# Nanobody substitutions against a Bacteroidota inorganic triphosphatase

Target, inorganic triphosphatase from Bacteroidota: MNLIDKYGSSDKYGLRIQQGRYYSMKKEIERKFLVTGEYQSKAFAQNKIKQGYLCRSSGRTVRIRISNEKGYLTIKGASDASGMERYEWEKEIPLSEAGELMELCEPGTIDKTRYLIQNGKHLFEVDEFHGENQGLVIAEIELASKNETFILPDFIGEEVTGDRRYYNSQLTKQPFTTW

Starting nanobody, numbered sequentially: QVQLVESGGGLVQAGGSLRLSCAASGNISNVFAVGWYRQTPGSQRELVATILNVFSSSAGNTNYVDSVKGRFTISGDNAKNTVYLQMSSLKPEDTAVYYCNLIKTTDRKTHFEQYWGQGTQVTVSS

All structures and binding effects described here were computed, and none has been tested experimentally.

## Met50, Asp101 and His107

The first candidate carried methionine in place of Thr50, aspartate in place of Asn101 and histidine in place of Asp107. The original residues respectively contacted target Phe44, hydrogen-bonded to Gln118 and formed a salt bridge with Lys26. Predicted binding was greatly reduced from the starting baseline. No reliable pose emerged, and the substitutions' individual effects could not be separated.

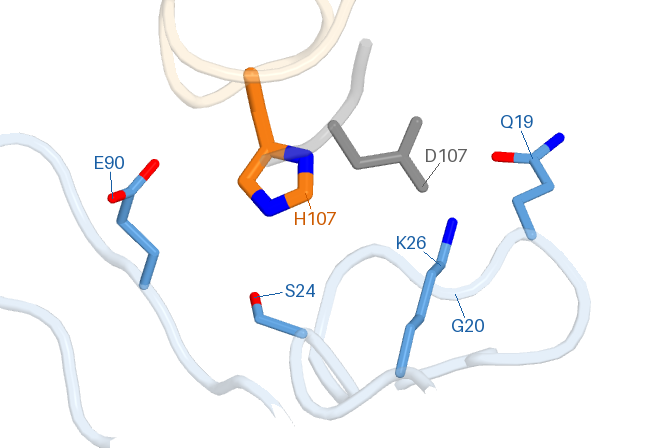
Histidine in place of Asp107, overlaid on the earlier pose near target Lys26 and Glu90, with the old side chain gray, the new orange and target residues blue. In every panel, a dashed line is a polar contact in that particular model; only those that persist from model to model count as bonds in the text.

## Thr33, Gly52 and Trp108

Threonine in place of Ala33 and glycine in place of Leu52 altered residues lying against target Phe44 and Ala45. Tryptophan in place of Arg108 removed a CDR3 side chain that contacted target Lys26 and paired with Glu142. The predicted effect was strongly negative. The complex was poorly defined, possibly through lost packing or added bulk.

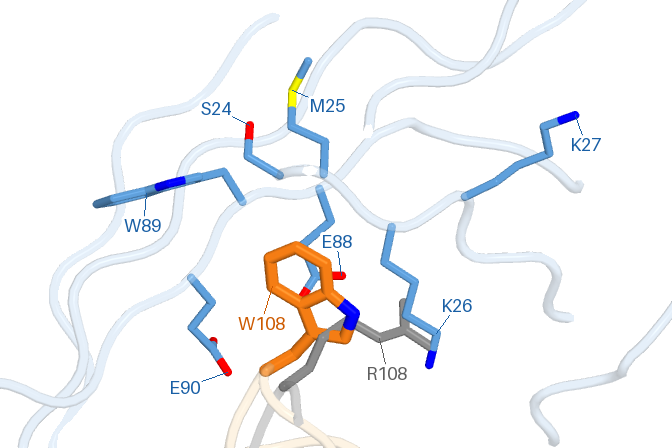
Tryptophan in place of Arg108, with target Lys26, Glu88 and Glu90.

## Arg32

Arginine was introduced in place of Phe32, a CDR1 residue resting on target Phe44, Ala45 and Leu116. The candidate scored far below the baseline and had no dependable pose. In this sequence context, arginine apparently could not compensate for the lost aromatic packing.

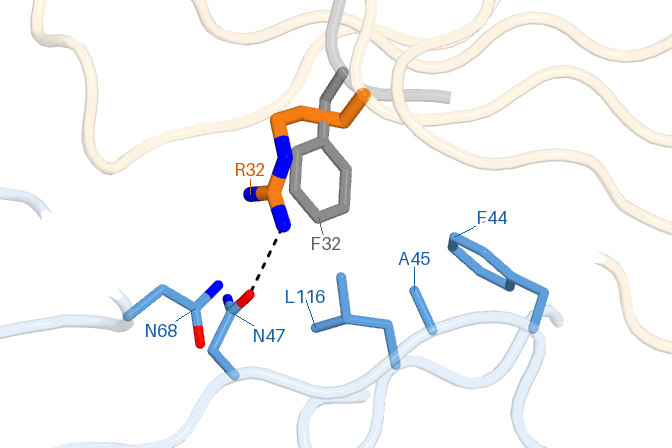
Arginine in place of Phe32, with target Phe44, Ala45 and Leu116.

## Asp58, Ser108 and Asp111

This candidate combined aspartate in place of Ser58, serine in place of Arg108 and aspartate in place of His111. Ser58 had no persistent contact, Arg108 paired with target Glu142, and His111 hydrogen-bonded to target Glu88 and Glu142. Predicted binding fell sharply, leaving the pose uncertain. Repulsion between Asp111 and those glutamates may have contributed.

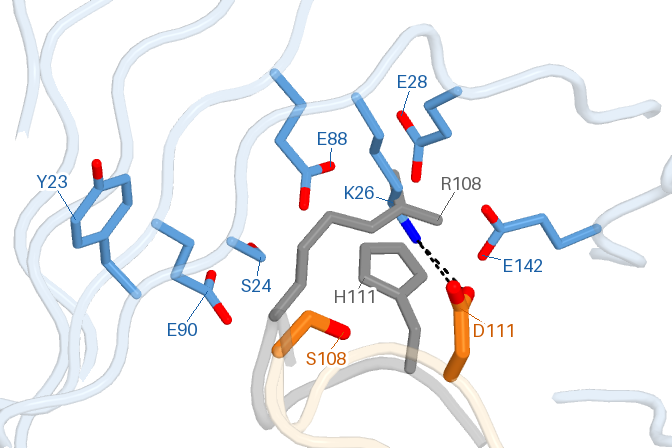
Aspartate in place of His111 and serine in place of Arg108, with target Glu88 and Glu142.

## Glu52

Glutamate in place of Leu52 changed the CDR2 contact with target Ala45. The candidate was predicted to bind much more weakly and could not be placed reliably. A carboxylate probably suited the alanine's nonpolar methyl group poorly.

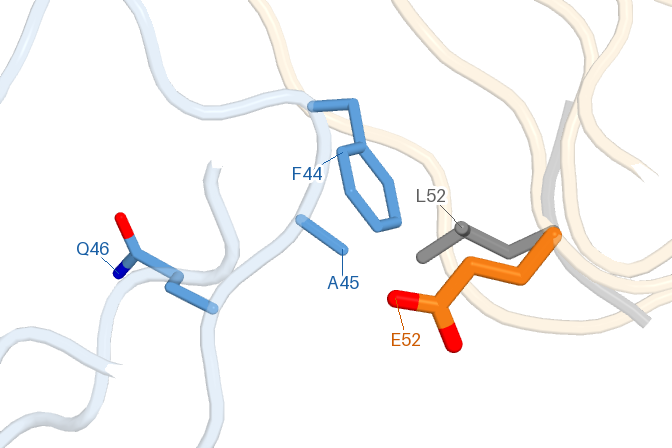
Glutamate in place of Leu52, with target Phe44 and Ala45.

## Phe103 and Asn110

Phenylalanine in place of Ile103 accompanied asparagine in place of Thr110. Ile103 contacted target Phe44, while Thr110 hydrogen-bonded to target Glu90 through both backbone and side chain. The pair scored far below the baseline, with no settled pose. Either crowding or disturbed hydrogen bonding could have been responsible.

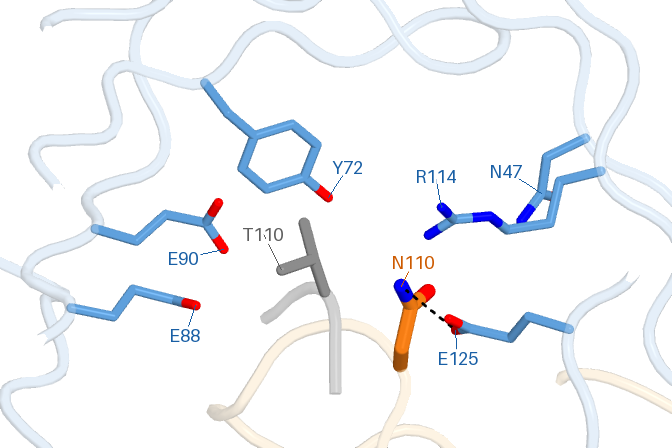
Asparagine in place of Thr110, with target Tyr72 and Glu90.

## Ser108

Serine in place of Arg108, this time alone, removed the side chain that contacted target Lys26 and paired with Glu142. Predicted binding improved, and this candidate became the baseline. Ser108 settled against target Glu90. Binder Gln44 and Trp116 gained contacts with target Gly120 and Lys121, while binder Ala33 and Leu47 left target Phe44. The smaller residue may have allowed a reseating worth more than the salt bridge.

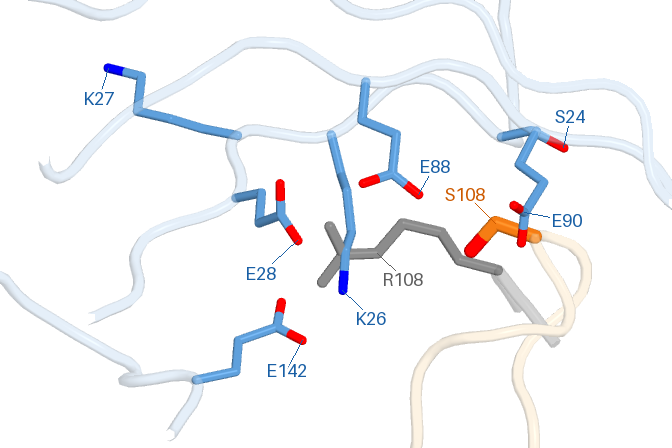
Serine in place of Arg108, with target Lys26, Glu90 and Glu142.

## Thr52 and Phe103

Threonine in place of Leu52 was paired with phenylalanine in place of Ile103. Leu52 contacted target Ala45, and Ile103 now lay against target Phe44 and Leu123. The predicted effect was strongly negative, and no credible pose was found. Both Phe103 candidates had fared poorly, suggesting limited room, although neither isolated that substitution.

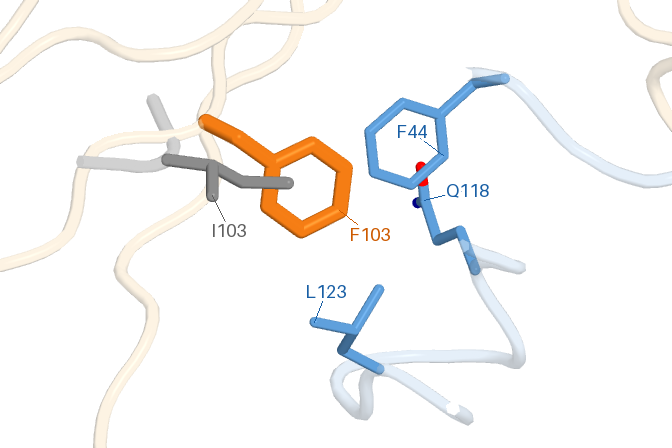
Phenylalanine in place of Ile103, with target Phe44 and Leu123.

## Ser107 and Arg108

Serine in place of Asp107 came with arginine in place of Ser108. The outgoing residues respectively grazed target Glu92 and rested on Glu90. The candidate scored below the baseline. Ser107 found no stable partner, whereas Arg108 formed salt bridges with target Glu88 and Glu142. Binder Leu47 regained target Phe44, but binder Gln44 lost target Gly120, suggesting that the earlier reseating was partly undone.

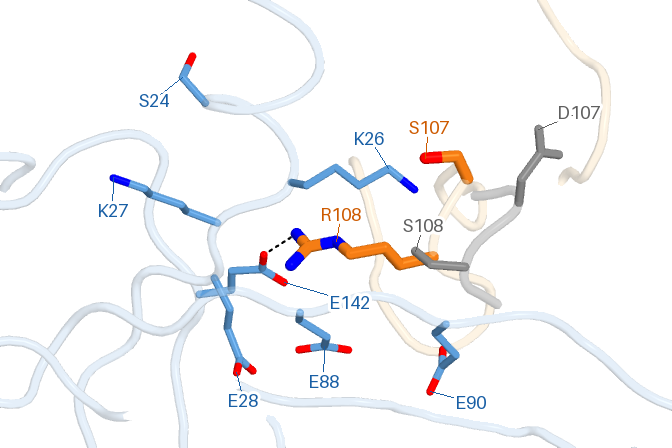
Arginine in place of Ser108 and serine in place of Asp107, with target Glu88 and Glu142.

## Gly107 and Gly108

Glycine in place of both Asp107 and Ser108 removed the side chains near target Glu92 and Glu90. The predicted effect was positive, making this the new baseline. Gly107 brushed target Gly20, Arg21 and Tyr23, and Gly108 lightly contacted Tyr22–Ser24 and Glu90–Glu92. Binder Lys109 moved from target Tyr72 to Ser24. Together, the glycines probably let the loop fit between these segments.

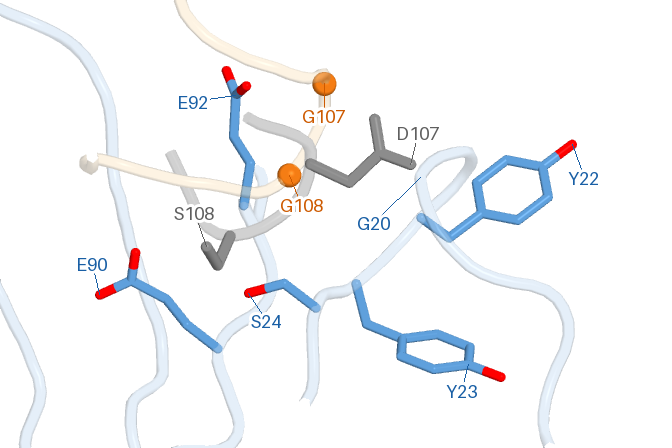
Glycine in place of Asp107 and Ser108, with target Tyr23, Glu90 and Glu92.

## Asn107 and Lys108

Asparagine in place of Gly107 and lysine in place of Gly108 added side chains where the loop skimmed target Tyr23 and its neighbors. Predicted binding was reduced. Asn107 made no lasting contact, Lys108 only grazed target Glu90 and Lys91, and binder Lys109 lost target Ser24. Bulk seemed to outweigh any attraction to the nearby glutamates.

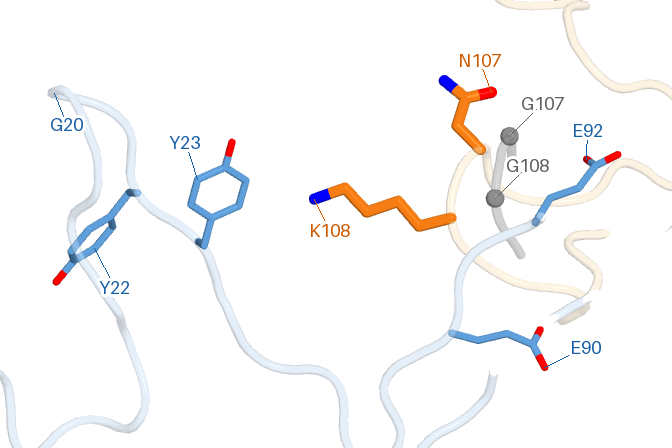
Lysine in place of Gly108 and asparagine in place of Gly107, with target Tyr23 and Glu90.

## Gly52, Asp106 and Thr108

This candidate had glycine in place of Leu52, aspartate in place of Thr106 and threonine in place of Gly108. Leu52 contacted target Ala45, while Thr106 and Gly108 brushed target Gly20 and the region around Glu90, respectively. It scored far below the baseline and lacked a reliable pose. Lost packing and a stiffer loop were both plausible causes.

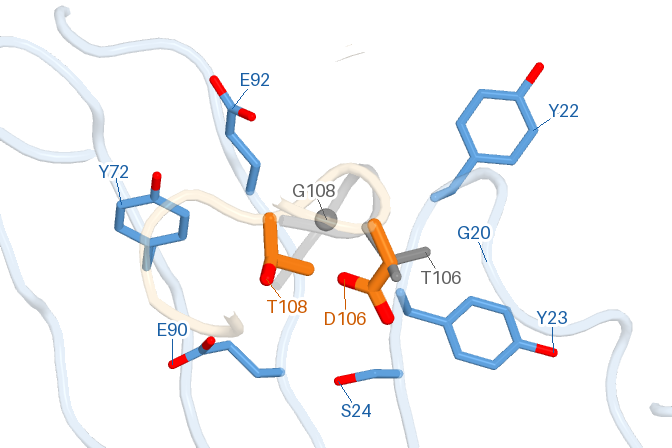
Threonine in place of Gly108 and aspartate in place of Thr106, overlaid on the earlier pose near target Gly20 and Glu90.

## Met52

Methionine in place of Leu52 kept a nonpolar side chain opposite target Ala45. The candidate was predicted to bind more weakly. Met52 retained that contact, but binder Gln44 lost a hydrogen bond to target Asn119. The local contacts did not explain the decline.

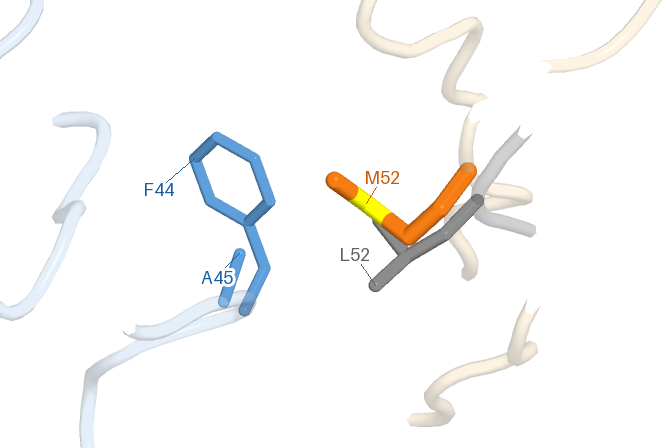
Methionine in place of Leu52, with target Phe44 and Ala45.

## Tyr108

Tyrosine in place of Gly108 put a ring between target Tyr22–Ser24 and Glu90–Glu92, both lightly contacted by the glycine. Predicted binding was greatly reduced. Tyr108 only grazed target Glu90, and binder Lys109 lost target Ser24, consistent with a bulky residue displacing the loop.

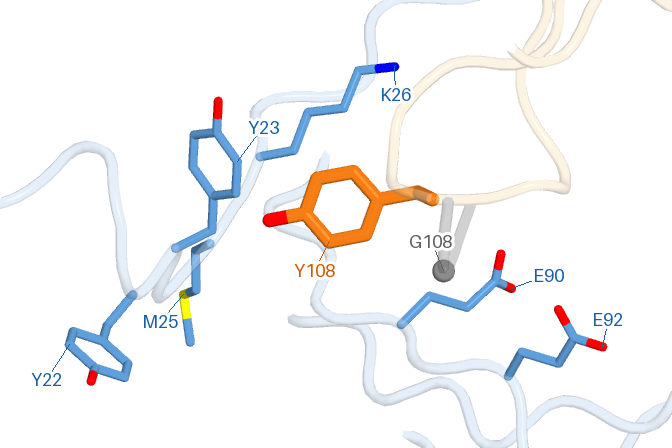
Tyrosine in place of Gly108, with target Tyr23, Glu90 and Glu92.

## Thr111

Threonine in place of His111 shortened a residue that contacted target Lys26 and Glu28 and hydrogen-bonded to Glu88 and Glu142. The predicted effect was negative. Thr111 hydrogen-bonded to target Lys26 and still touched Glu142, but both glutamate hydrogen bonds disappeared, probably because it lacked histidine's reach.

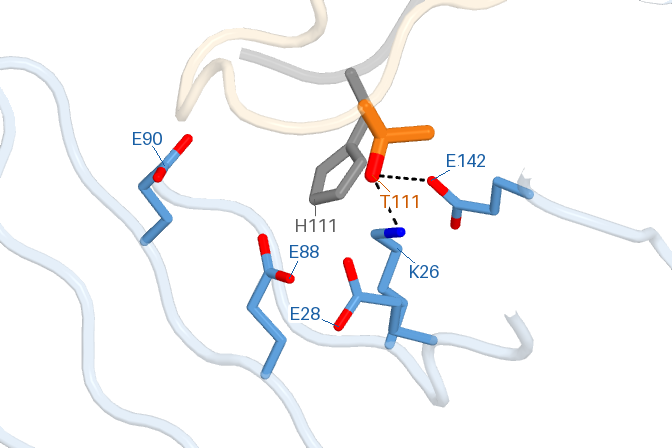
Threonine in place of His111, with target Lys26, Glu88 and Glu142.

## Trp50, Asn111 and Tyr114

Tryptophan in place of Thr50, asparagine in place of His111 and tyrosine in place of Gln114 were combined. The original residues respectively engaged target Phe44, the glutamates around Glu142, and Gln118 with the Lys121 backbone. The candidate scored far below the baseline. It adopted a different pose, with Trp50 and Tyr114 against the target's N-terminal residues and Asn111 grazing target Tyr72. Changing these anchors together probably destabilized the original arrangement.

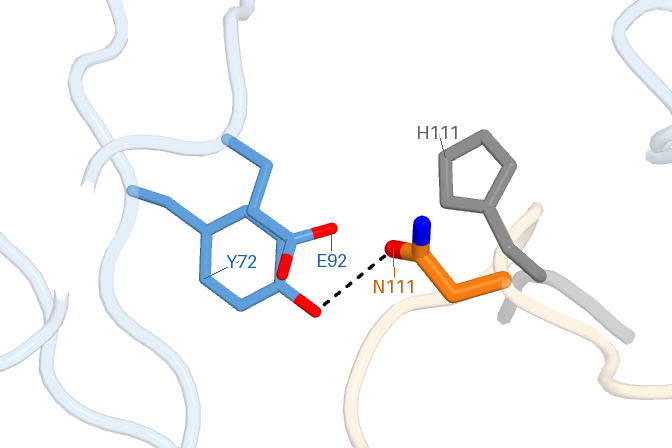
Asparagine in place of His111, with the earlier binder overlaid on the new pose near target Tyr72 and Glu92.

## Arg32, Leu103 and Tyr112

Arginine in place of Phe32 was combined with leucine in place of Ile103 and tyrosine in place of Phe112. The outgoing residues respectively contacted target Ala45 and Leu116, Phe44, and Leu116 and Leu123. Predicted binding improved, and the candidate became the baseline.

Arg32 hydrogen-bonded to target Asn47 and the Gln46 backbone. Tyr112 kept its leucine contacts and also hydrogen-bonded to Asn47. Leu103 contacted target Phe44 and Leu123, and binder Ala33 regained Phe44. Since Arg32 alone had scored poorly in the starting sequence, it probably depended on its new partners or the altered loop. No single substitution could be credited.

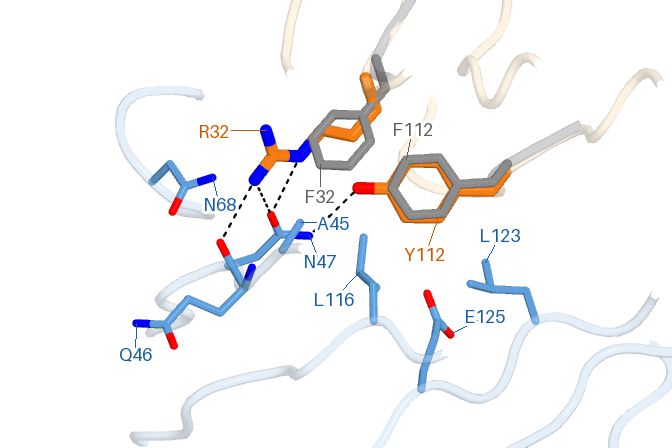
Arginine in place of Phe32 and tyrosine in place of Phe112, with target Gln46, Asn47 and Leu116.

## Final design and target preferences

The last candidate was the best overall and scored far above the starting nanobody, with a confidently modeled interface. It carried Arg32, Leu103, Gly107, Gly108 and Tyr112.

Final sequence: QVQLVESGGGLVQAGGSLRLSCAASGNISNVRAVGWYRQTPGSQRELVATILNVFSSSAGNTNYVDSVKGRFTISGDNAKNTVYLQMSSLKPEDTAVYYCNLLKTTGGKTHYEQYWGQGTQVTVSS

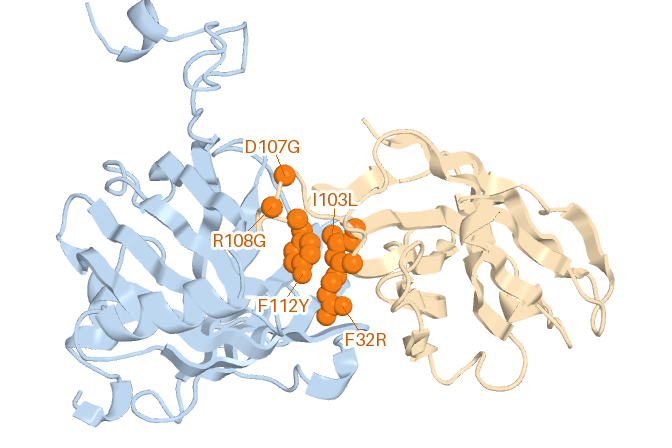
The final complex, with the target pale blue, the binder pale orange and substituted side chains as orange spheres.

The predictions favored nonpolar packing on target Phe44, Ala45, Leu116 and Leu123, supplied by binder Ala33, Thr50, Leu52, Leu103 and the Tyr112 ring. At the edge of this patch, target Asn47 suited the hydrogen-bonding groups of binder Arg32 and Tyr112, introduced together with Leu103.

In CDR3, they favored glycines at 107 and 108, with the Gly108 backbone hydrogen-bonding to that of target Glu92. Polar anchors were retained: binder Thr110 to target Glu90, binder His111 to target Glu142, and binder Gln114 to target Gln118 and the Lys121 backbone.

The predictions disfavored bulk at binder position 108, even when it brought salt bridges, as well as replacing Leu52 or shortening His111. Phenylalanine at 103 also appeared unfavorable, though it was examined only alongside other substitutions.